Scientist: The target is a thioredoxin family protein from Cyclobacterium, possibly one domain of it: MEIMEPLTLKKYLNENPAVLIYFFGEGCGVCQVLYPKIKKLITDEFPKIDLLKLDAGHHLKLAAQLRMLSVPGILLFMEGKEVFRSNGLVSITDIQAQIARPYGFLYGE

The starting nanobody, numbered sequentially along its chain, is: DVQLVESGGGLVQPGGSLRLSCAASESVKIFHLLAWYRQGPGEQRELVAVIIGRSFKDYADSVKGRFTISRDNAKNMVYLLMSNLRPEDTAVYYCNRGDTEPWGQGTQVTVSS

Computed backbone of the complex, before any changes:
Amino acid sequence: MEIMEPLTLKKYLNENPAVLIYFFGEGCGVCQVLYPKIKKLITDEFPKIDLLKLDAGHHLKLAAQLRMLSVPGILLFMEGKEVFRSNGLVSITDIQAQIARPYGFLYGE
Amino acid sequence: DVQLVESGGGLVQPGGSLRLSCAASESVKIFHLLAWYRQGPGEQRELVAVIIGRSFKDYADSVKGRFTISRDNAKNMVYLLMSNLRPEDTAVYYCNRGDTEPWGQGTQVTVSS
Repeated sequence: MEIMEPLTLKKYLNENPAVLIYFFGEGCGVCQVLYPKIKKLITDEFPKIDLLKLDAGHHLKLAAQLRMLSVPGILLFMEGKEVFRSNGLVSITDIQAQIARPYGFLYGE
Repeated sequence: DVQLVESGGGLVQPGGSLRLSCAASESVKIFHLLAWYRQGPGEQRELVAVIIGRSFKDYADSVKGRFTISRDNAKNMVYLLMSNLRPEDTAVYYCNRGDTEPWGQGTQVTVSS
């Protein structure tokens, strides 16, 4: 059984209410600059999101299944469903805004 | 490039216990996904246990209830605690980030009376 077979990913996403997957690649300078900002954003503002950082080169089957065409790649799943995705061409402020609305629906009062 | 180093194998009697260790650079542990595989004599490599993200764990049916995967984020280590070992558990054990190159040298576990 492969680690990231569709069944394994489905189980993981179903057991974790909010998951952000960050795909990076070796030699990706943008990935190195952006990741610390994403980690700080999640830690400080969205602590209930499980942040999963994956090397796209070591997860080719999963990246292909998710149609991850380039790095960095950012995919937010909530309640087992993809609610948005982004690439490295958007600002951290835009990413924050994209997370804030679904996060508020899931964890708001 | 990240290296994974397996250790903690040895010779143990049936019913015994061992704890395997997987040491990695900090970047691999940040990935929050790591698994243990094993390859017995004349067999193909098979998945034994996986840990994903904060707390998700899953096991092959043959080891459920006997093996426990865990991590120590402060030490950048992942462990496989093997209890009630059987001769069938004899294998070279590997840790890996998703059944992909490179593989380490592994650590031999031999269960024999």

Colleague: Every structure and every effect on binding discussed here is predicted by computation rather than measured.

Scientist: The first candidate changes the binder's R to K at position 54, in CDR2. The arginine makes a backbone hydrogen bond with target D50. What happens?

Colleague: It is expected to be a weaker binder, so R54 stays. No reliable pose emerges. Lysine keeps the charge, so arginine's reach or hydrogen-bonding geometry may matter.

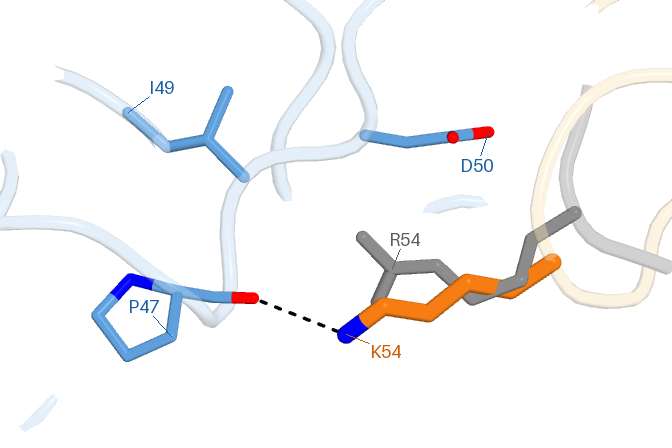
R to K at position 54 beside target P47, I49 and D50, with the old side chain gray, the new one orange and the target blue. Each close-up shows one of several predicted models, with close polar atoms joined by dashes; the text goes by what most predictions agree on, which may be fewer bonds.

Scientist: What about I to V at position 30, in CDR1? The isoleucine has no consistent contact with the target.

Colleague: That is predicted to destabilize the complex, and is dropped. The binding pose becomes uncertain, and the contacts don't explain why.

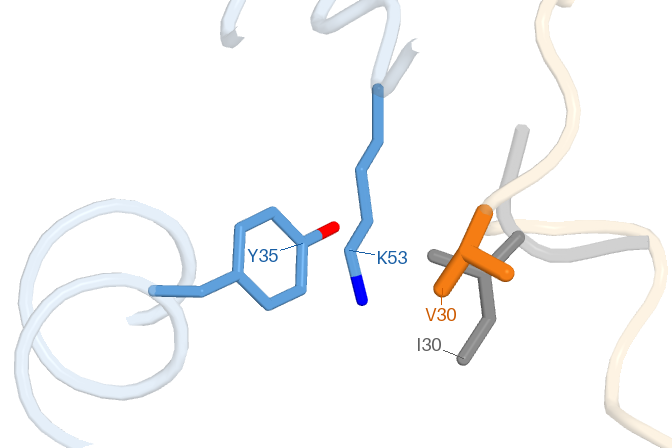
I to V at position 30, overlaid on the earlier pose, near target Y35 and K53.

Scientist: And I to Y at position 52, in CDR2, where isoleucine rests against target Y12 and L52?

Colleague: A weaker binder is expected, so the starting design remains the best design so far. There is no trustworthy pose, but tyrosine may be too bulky for this hydrophobic spot.

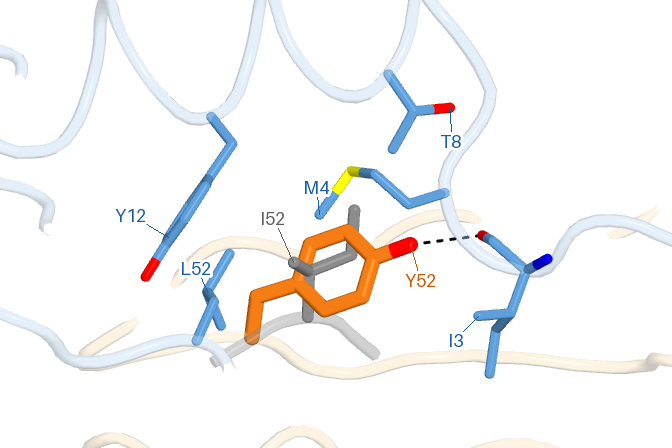
I to Y at position 52 among target I3, M4, T8, Y12 and L52.

Scientist: Now take I to D at position 30, D to V at 58, G to Y at 98 and D to K at 99. Binder I30 has no settled contact, and D58 forms a salt bridge with target K11. In CDR3, G98 grazes target I3 and H58, while D99 sits near the like-charged target E2.

Colleague: Together they are predicted to stabilize the complex, giving the best design so far. D30 forms a salt bridge with target K39, and Y98 lies against target I3 and H59. V58 only brushes target T8, and K99 has no stable partner. Binder H32 gains contacts with the target's L51 to K53 strand, while T100 leaves target H58. Better charge matching and a larger side chain at 98 probably help, but no single mutation can take the credit.

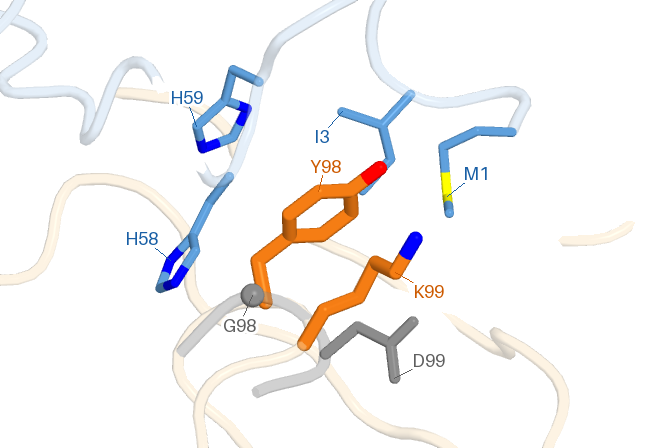
G to Y at position 98 and D to K at 99, with the old binder overlaid on the new pose, near target M1, I3, H58 and H59.

Scientist: Suppose we combine D to N at position 30 with V to S at 50. D30 has that bridge to target K39, and V50, in CDR2, touches target I3.

Colleague: The candidate is expected to be a much weaker binder, and both mutations are discarded. It has no dependable pose. Losing the charge, losing the hydrophobic contact, or both could be responsible.

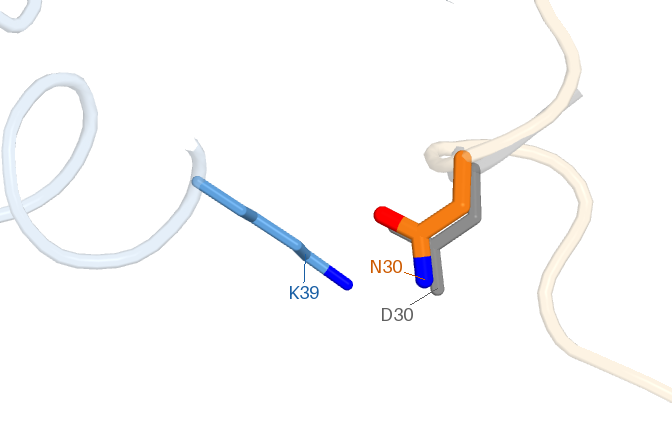
D to N at position 30, overlaid on the earlier pose, beside target K39.

Scientist: How about F to N at position 31 with L to P at 33, both in CDR1? F31 has no regular partner, and L33 leans on target L54.

Colleague: The pair is predicted to stabilize the complex and is carried forward. N31 hydrogen-bonds to target Y35, touches L51 and pairs backbone to backbone with K53. P33 meets target L52 and L54. Binder D30 adds bonds to target Y35 and K53, and R54 reaches the target's K48 backbone, although H32 loses its recent contacts. The two mutations may reshape the loop to fit the target's strand.

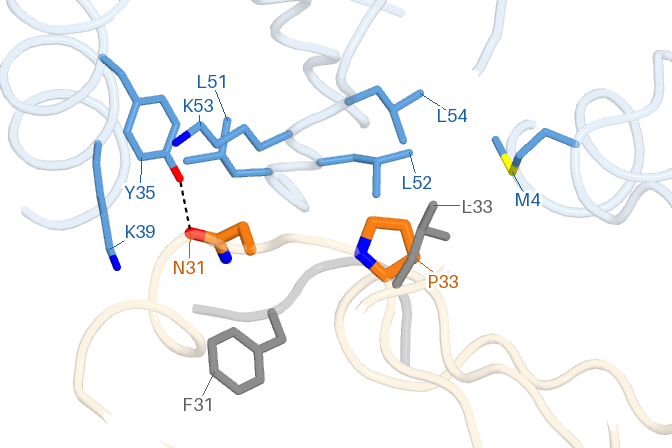
L to P at position 33 and F to N at 31, with target M4, Y35, K39 and L51 to L54.

Scientist: Next is T to G at position 100, in CDR3. The threonine now makes no lasting contact.

Colleague: This is expected to be a stronger binder, and becomes the best design so far. Glycine makes no steady contact either, and hydrogen bonds from binder R54 to target K48 and from binder K99 to target H58 disappear. The contacts don't account for the gain, though CDR3 may benefit from glycine's backbone freedom.

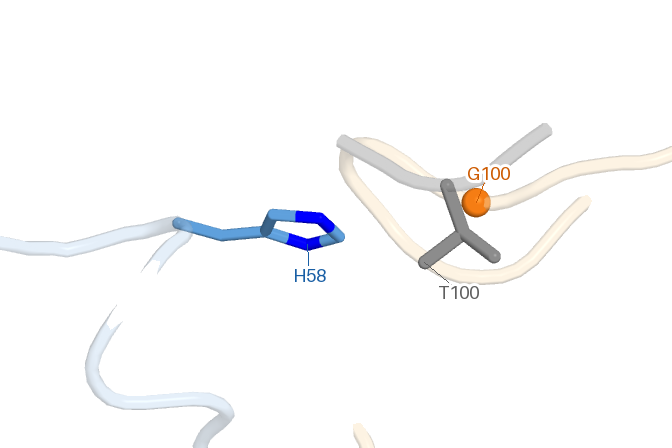
T to G at position 100 near target H58.

Scientist: What does K to L at position 29 do? That CDR1 lysine has no consistent target partner.

Colleague: It is predicted to stabilize the complex, so it is kept. Leucine has no such partner either, but neighboring D30 gains a hydrogen bond to target Y35. The effect may come indirectly, through the loop's shape.

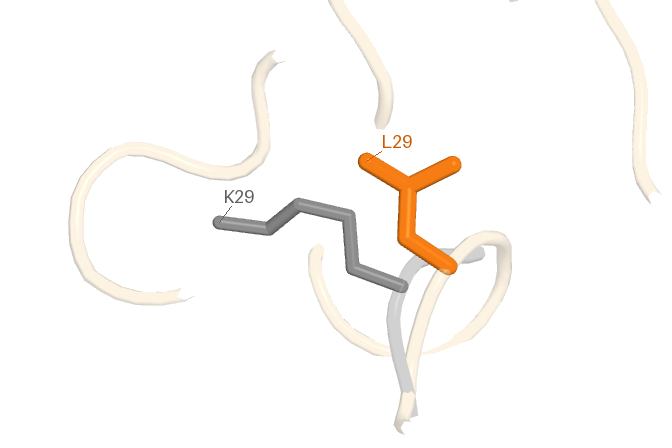
K to L at position 29, with no target residue close enough to draw.

Scientist: And K to R at position 57, a CDR2 lysine that also lacks a steady contact?

Colleague: Predicted binding is essentially unchanged, and K57 stays. Arginine also finds no partner, so this conservative swap probably goes unnoticed by the target.

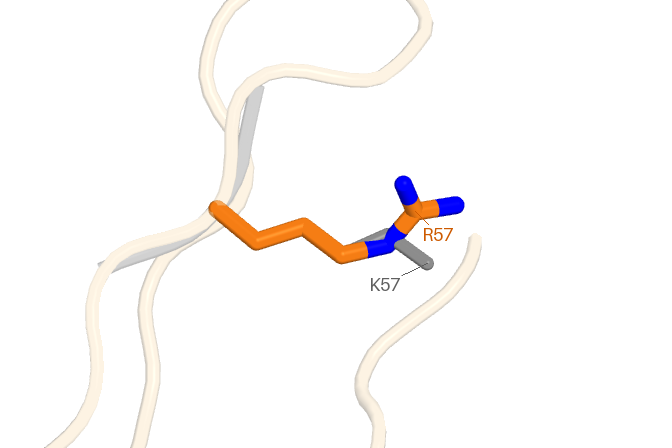
K to R at position 57, with no target residue close enough to draw.

Scientist: Consider G to N at position 53, in CDR2. The glycine only skims target Y12, D50 and L52.

Colleague: That is predicted to destabilize the complex greatly, so glycine remains. N53 hydrogen-bonds to target Y12, and binder F56 and K99 gain contacts with target T8 and H58, respectively. But binder R54 loses its backbone-mediated hydrogen bonds with target P47, I49 and D50. A side chain here probably crowds or bends the loop, displacing the arginine.

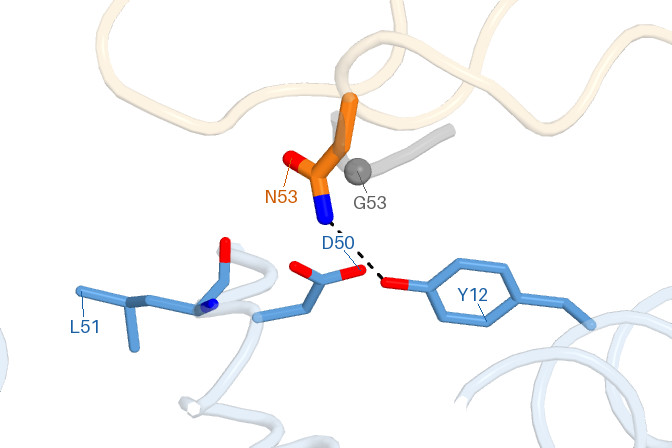
G to N at position 53 beside target Y12, D50 and L51.

Scientist: What of H to F at position 32? In the best design so far, this CDR1 histidine sits against target F24 and K53.

Colleague: It is expected to bind about as well, and H32 is retained. Phenylalanine touches the same residues, suggesting that either flat ring serves.

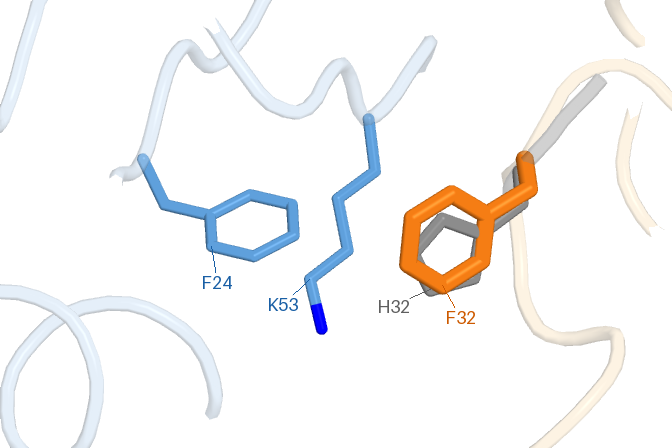
H to F at position 32 against target F24 and K53.

Scientist: Then Y to N at position 98? The tyrosine hydrogen-bonds to the backbone of target M1 and I3, and lies against I3 and H59.

Colleague: The result is expected to be a weaker binder, so Y98 stays. Asparagine touches target H58 instead. Binder P33 and A35 pick up target I3, while L47 and V58 lose it, and D30 no longer rests on target Y35. Asparagine seems too small to replace both the ring's surface and the tyrosine's hydrogen bonds.

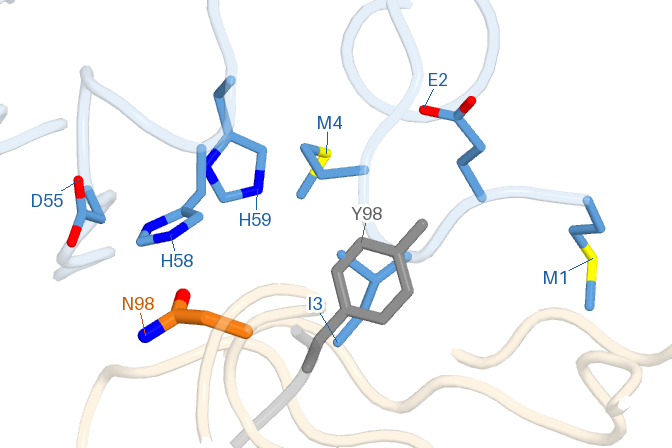
Y to N at position 98 near target M1 to M4, D55, H58 and H59.

Scientist: Another candidate combines E to Y at position 26, N to D at 31, R to L at 54 and F to Y at 56. E26 has no stable contact, and N31 engages target Y35, L51 and K53. R54 bonds to the target's P47 and I49 backbone and forms a salt bridge with D50. F56 covers target K11, Y12 and E15.

Colleague: A large destabilization of the complex is predicted, and none is kept. Y26 finds no partner, Y56 keeps the same neighbors, and D31 adds a salt bridge to target K39, although D30 loses a hydrogen bond to target Y35. L54 still meets target D50, but cannot supply arginine's salt bridge or side-chain hydrogen bonds. That is a plausible cause, though the effects aren't separated.

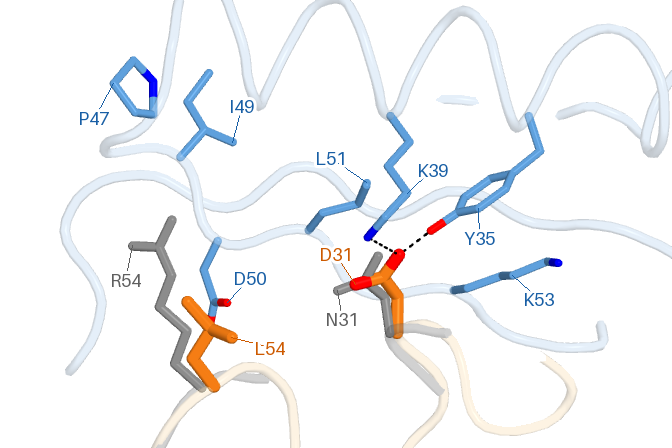
N to D at position 31 and R to L at 54, with target Y35, K39, P47, I49, D50, L51 and K53.

Scientist: What if N to H at position 31 comes with G to H at 53? N31 has those same contacts, including the hydrogen bond to target Y35, and G53 lightly touches target Y12, D50 and L52.

Colleague: Expect a much weaker binder, the predictions say, so neither is adopted. H31 hydrogen-bonds to the target's L51 backbone instead of Y35, and H53 bonds to target D50. Binder R54 again loses target P47 and I49, and framework L47 loses target I3. This echoes asparagine at 53, hinting at the same crowding, though H31 may contribute.

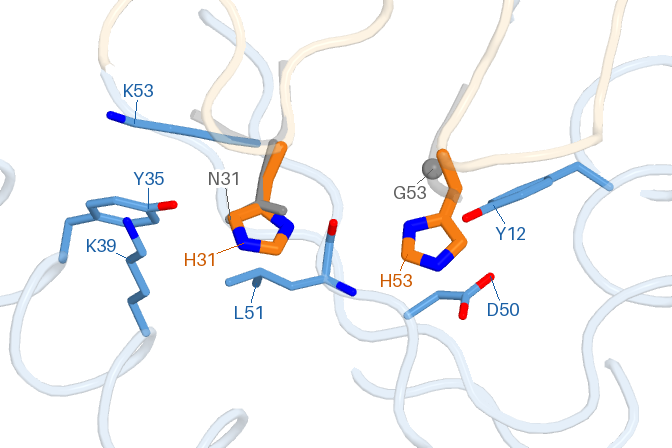
N to H at position 31 and G to H at 53, with target Y12, Y35, K39, D50, L51 and K53.

Scientist: How does V to Y at position 28 fare? This CDR1 valine makes no regular contact with the target.

Colleague: It is predicted to stabilize the complex, making it the best design so far. Tyrosine has no steady target contact either, so the interface offers no explanation.

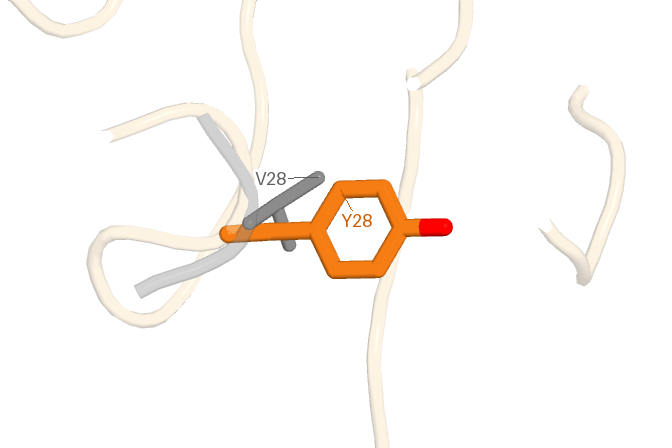
V to Y at position 28, with no target residue close enough to draw.

Scientist: Now try I to L at position 52, G to K at 53, R to S at 54 and V to A at 58. I52 nestles among target I3, M4, Y12 and L52, with G53 just grazing the target beside it. R54 holds target P47, I49 and D50, and V58 touches target I3.

Colleague: This is expected to be a far weaker binder, and is set aside. No credible pose emerges. Blame can't be assigned, but positions 52, 53 and 54 each fared poorly when mutated alone.

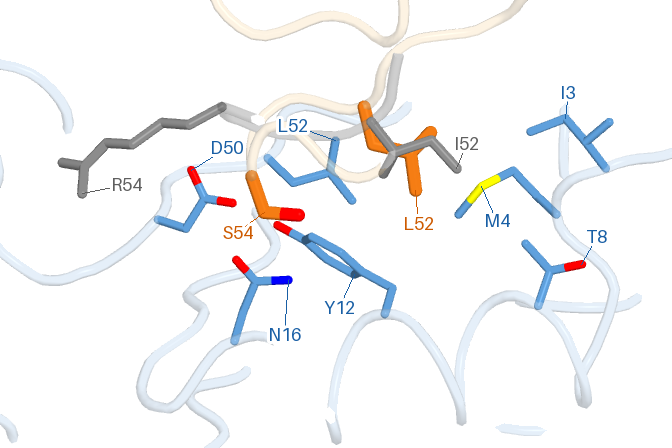
I to L at position 52 and R to S at 54, overlaid on the earlier pose, with target I3, M4, T8, Y12, N16, D50 and L52.

Scientist: Which design is best overall?

Colleague: The one that gained Y28, which also carries L29, D30, N31, P33, V58, Y98, K99 and G100. It is expected to be a much stronger binder than the start, and its interface is predicted with confidence.

Its sequence is: DVQLVESGGGLVQPGGSLRLSCAASESYLDNHPLAWYRQGPGEQRELVAVIIGRSFKVYADSVKGRFTISRDNAKNMVYLLMSNLRPEDTAVYYCNRYKGEPWGQGTQVTVSS

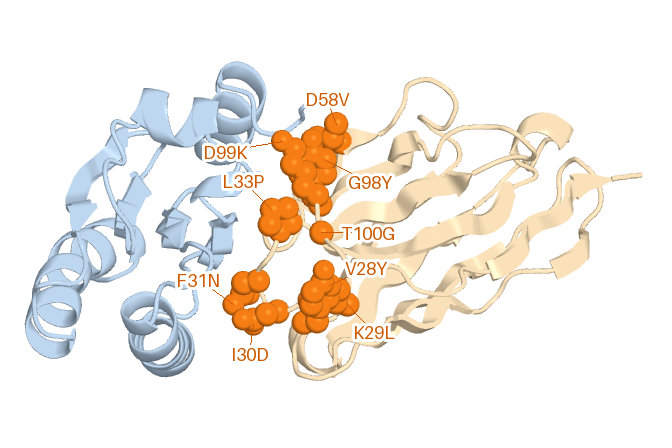
The whole final complex, with the target pale blue, the binder pale orange and side chains that differ from the start shown as orange spheres.

Scientist: So what does this target want from a binder?

Colleague: The predictions favor hydrophobic cover for target I3, from binder L47, V50, I52, V58 and Y98, with I52 and F56 against target Y12. They favor complementary charges: binder D30 with target K39, R54 with target D50, and K99 with target E2. Along the target's L51 to L54 strand, they favor a small polar residue at 31, a flat ring at 32 and proline at 33, though N31 and P33 only arrived together. Y28, L29 and G100 help for reasons the contacts leave unclear.

The changes to avoid are replacing R54, even with lysine, adding a side chain at 53, putting a bulky ring at 52, shrinking Y98, and giving up D30's charge together with V50's hydrophobic surface.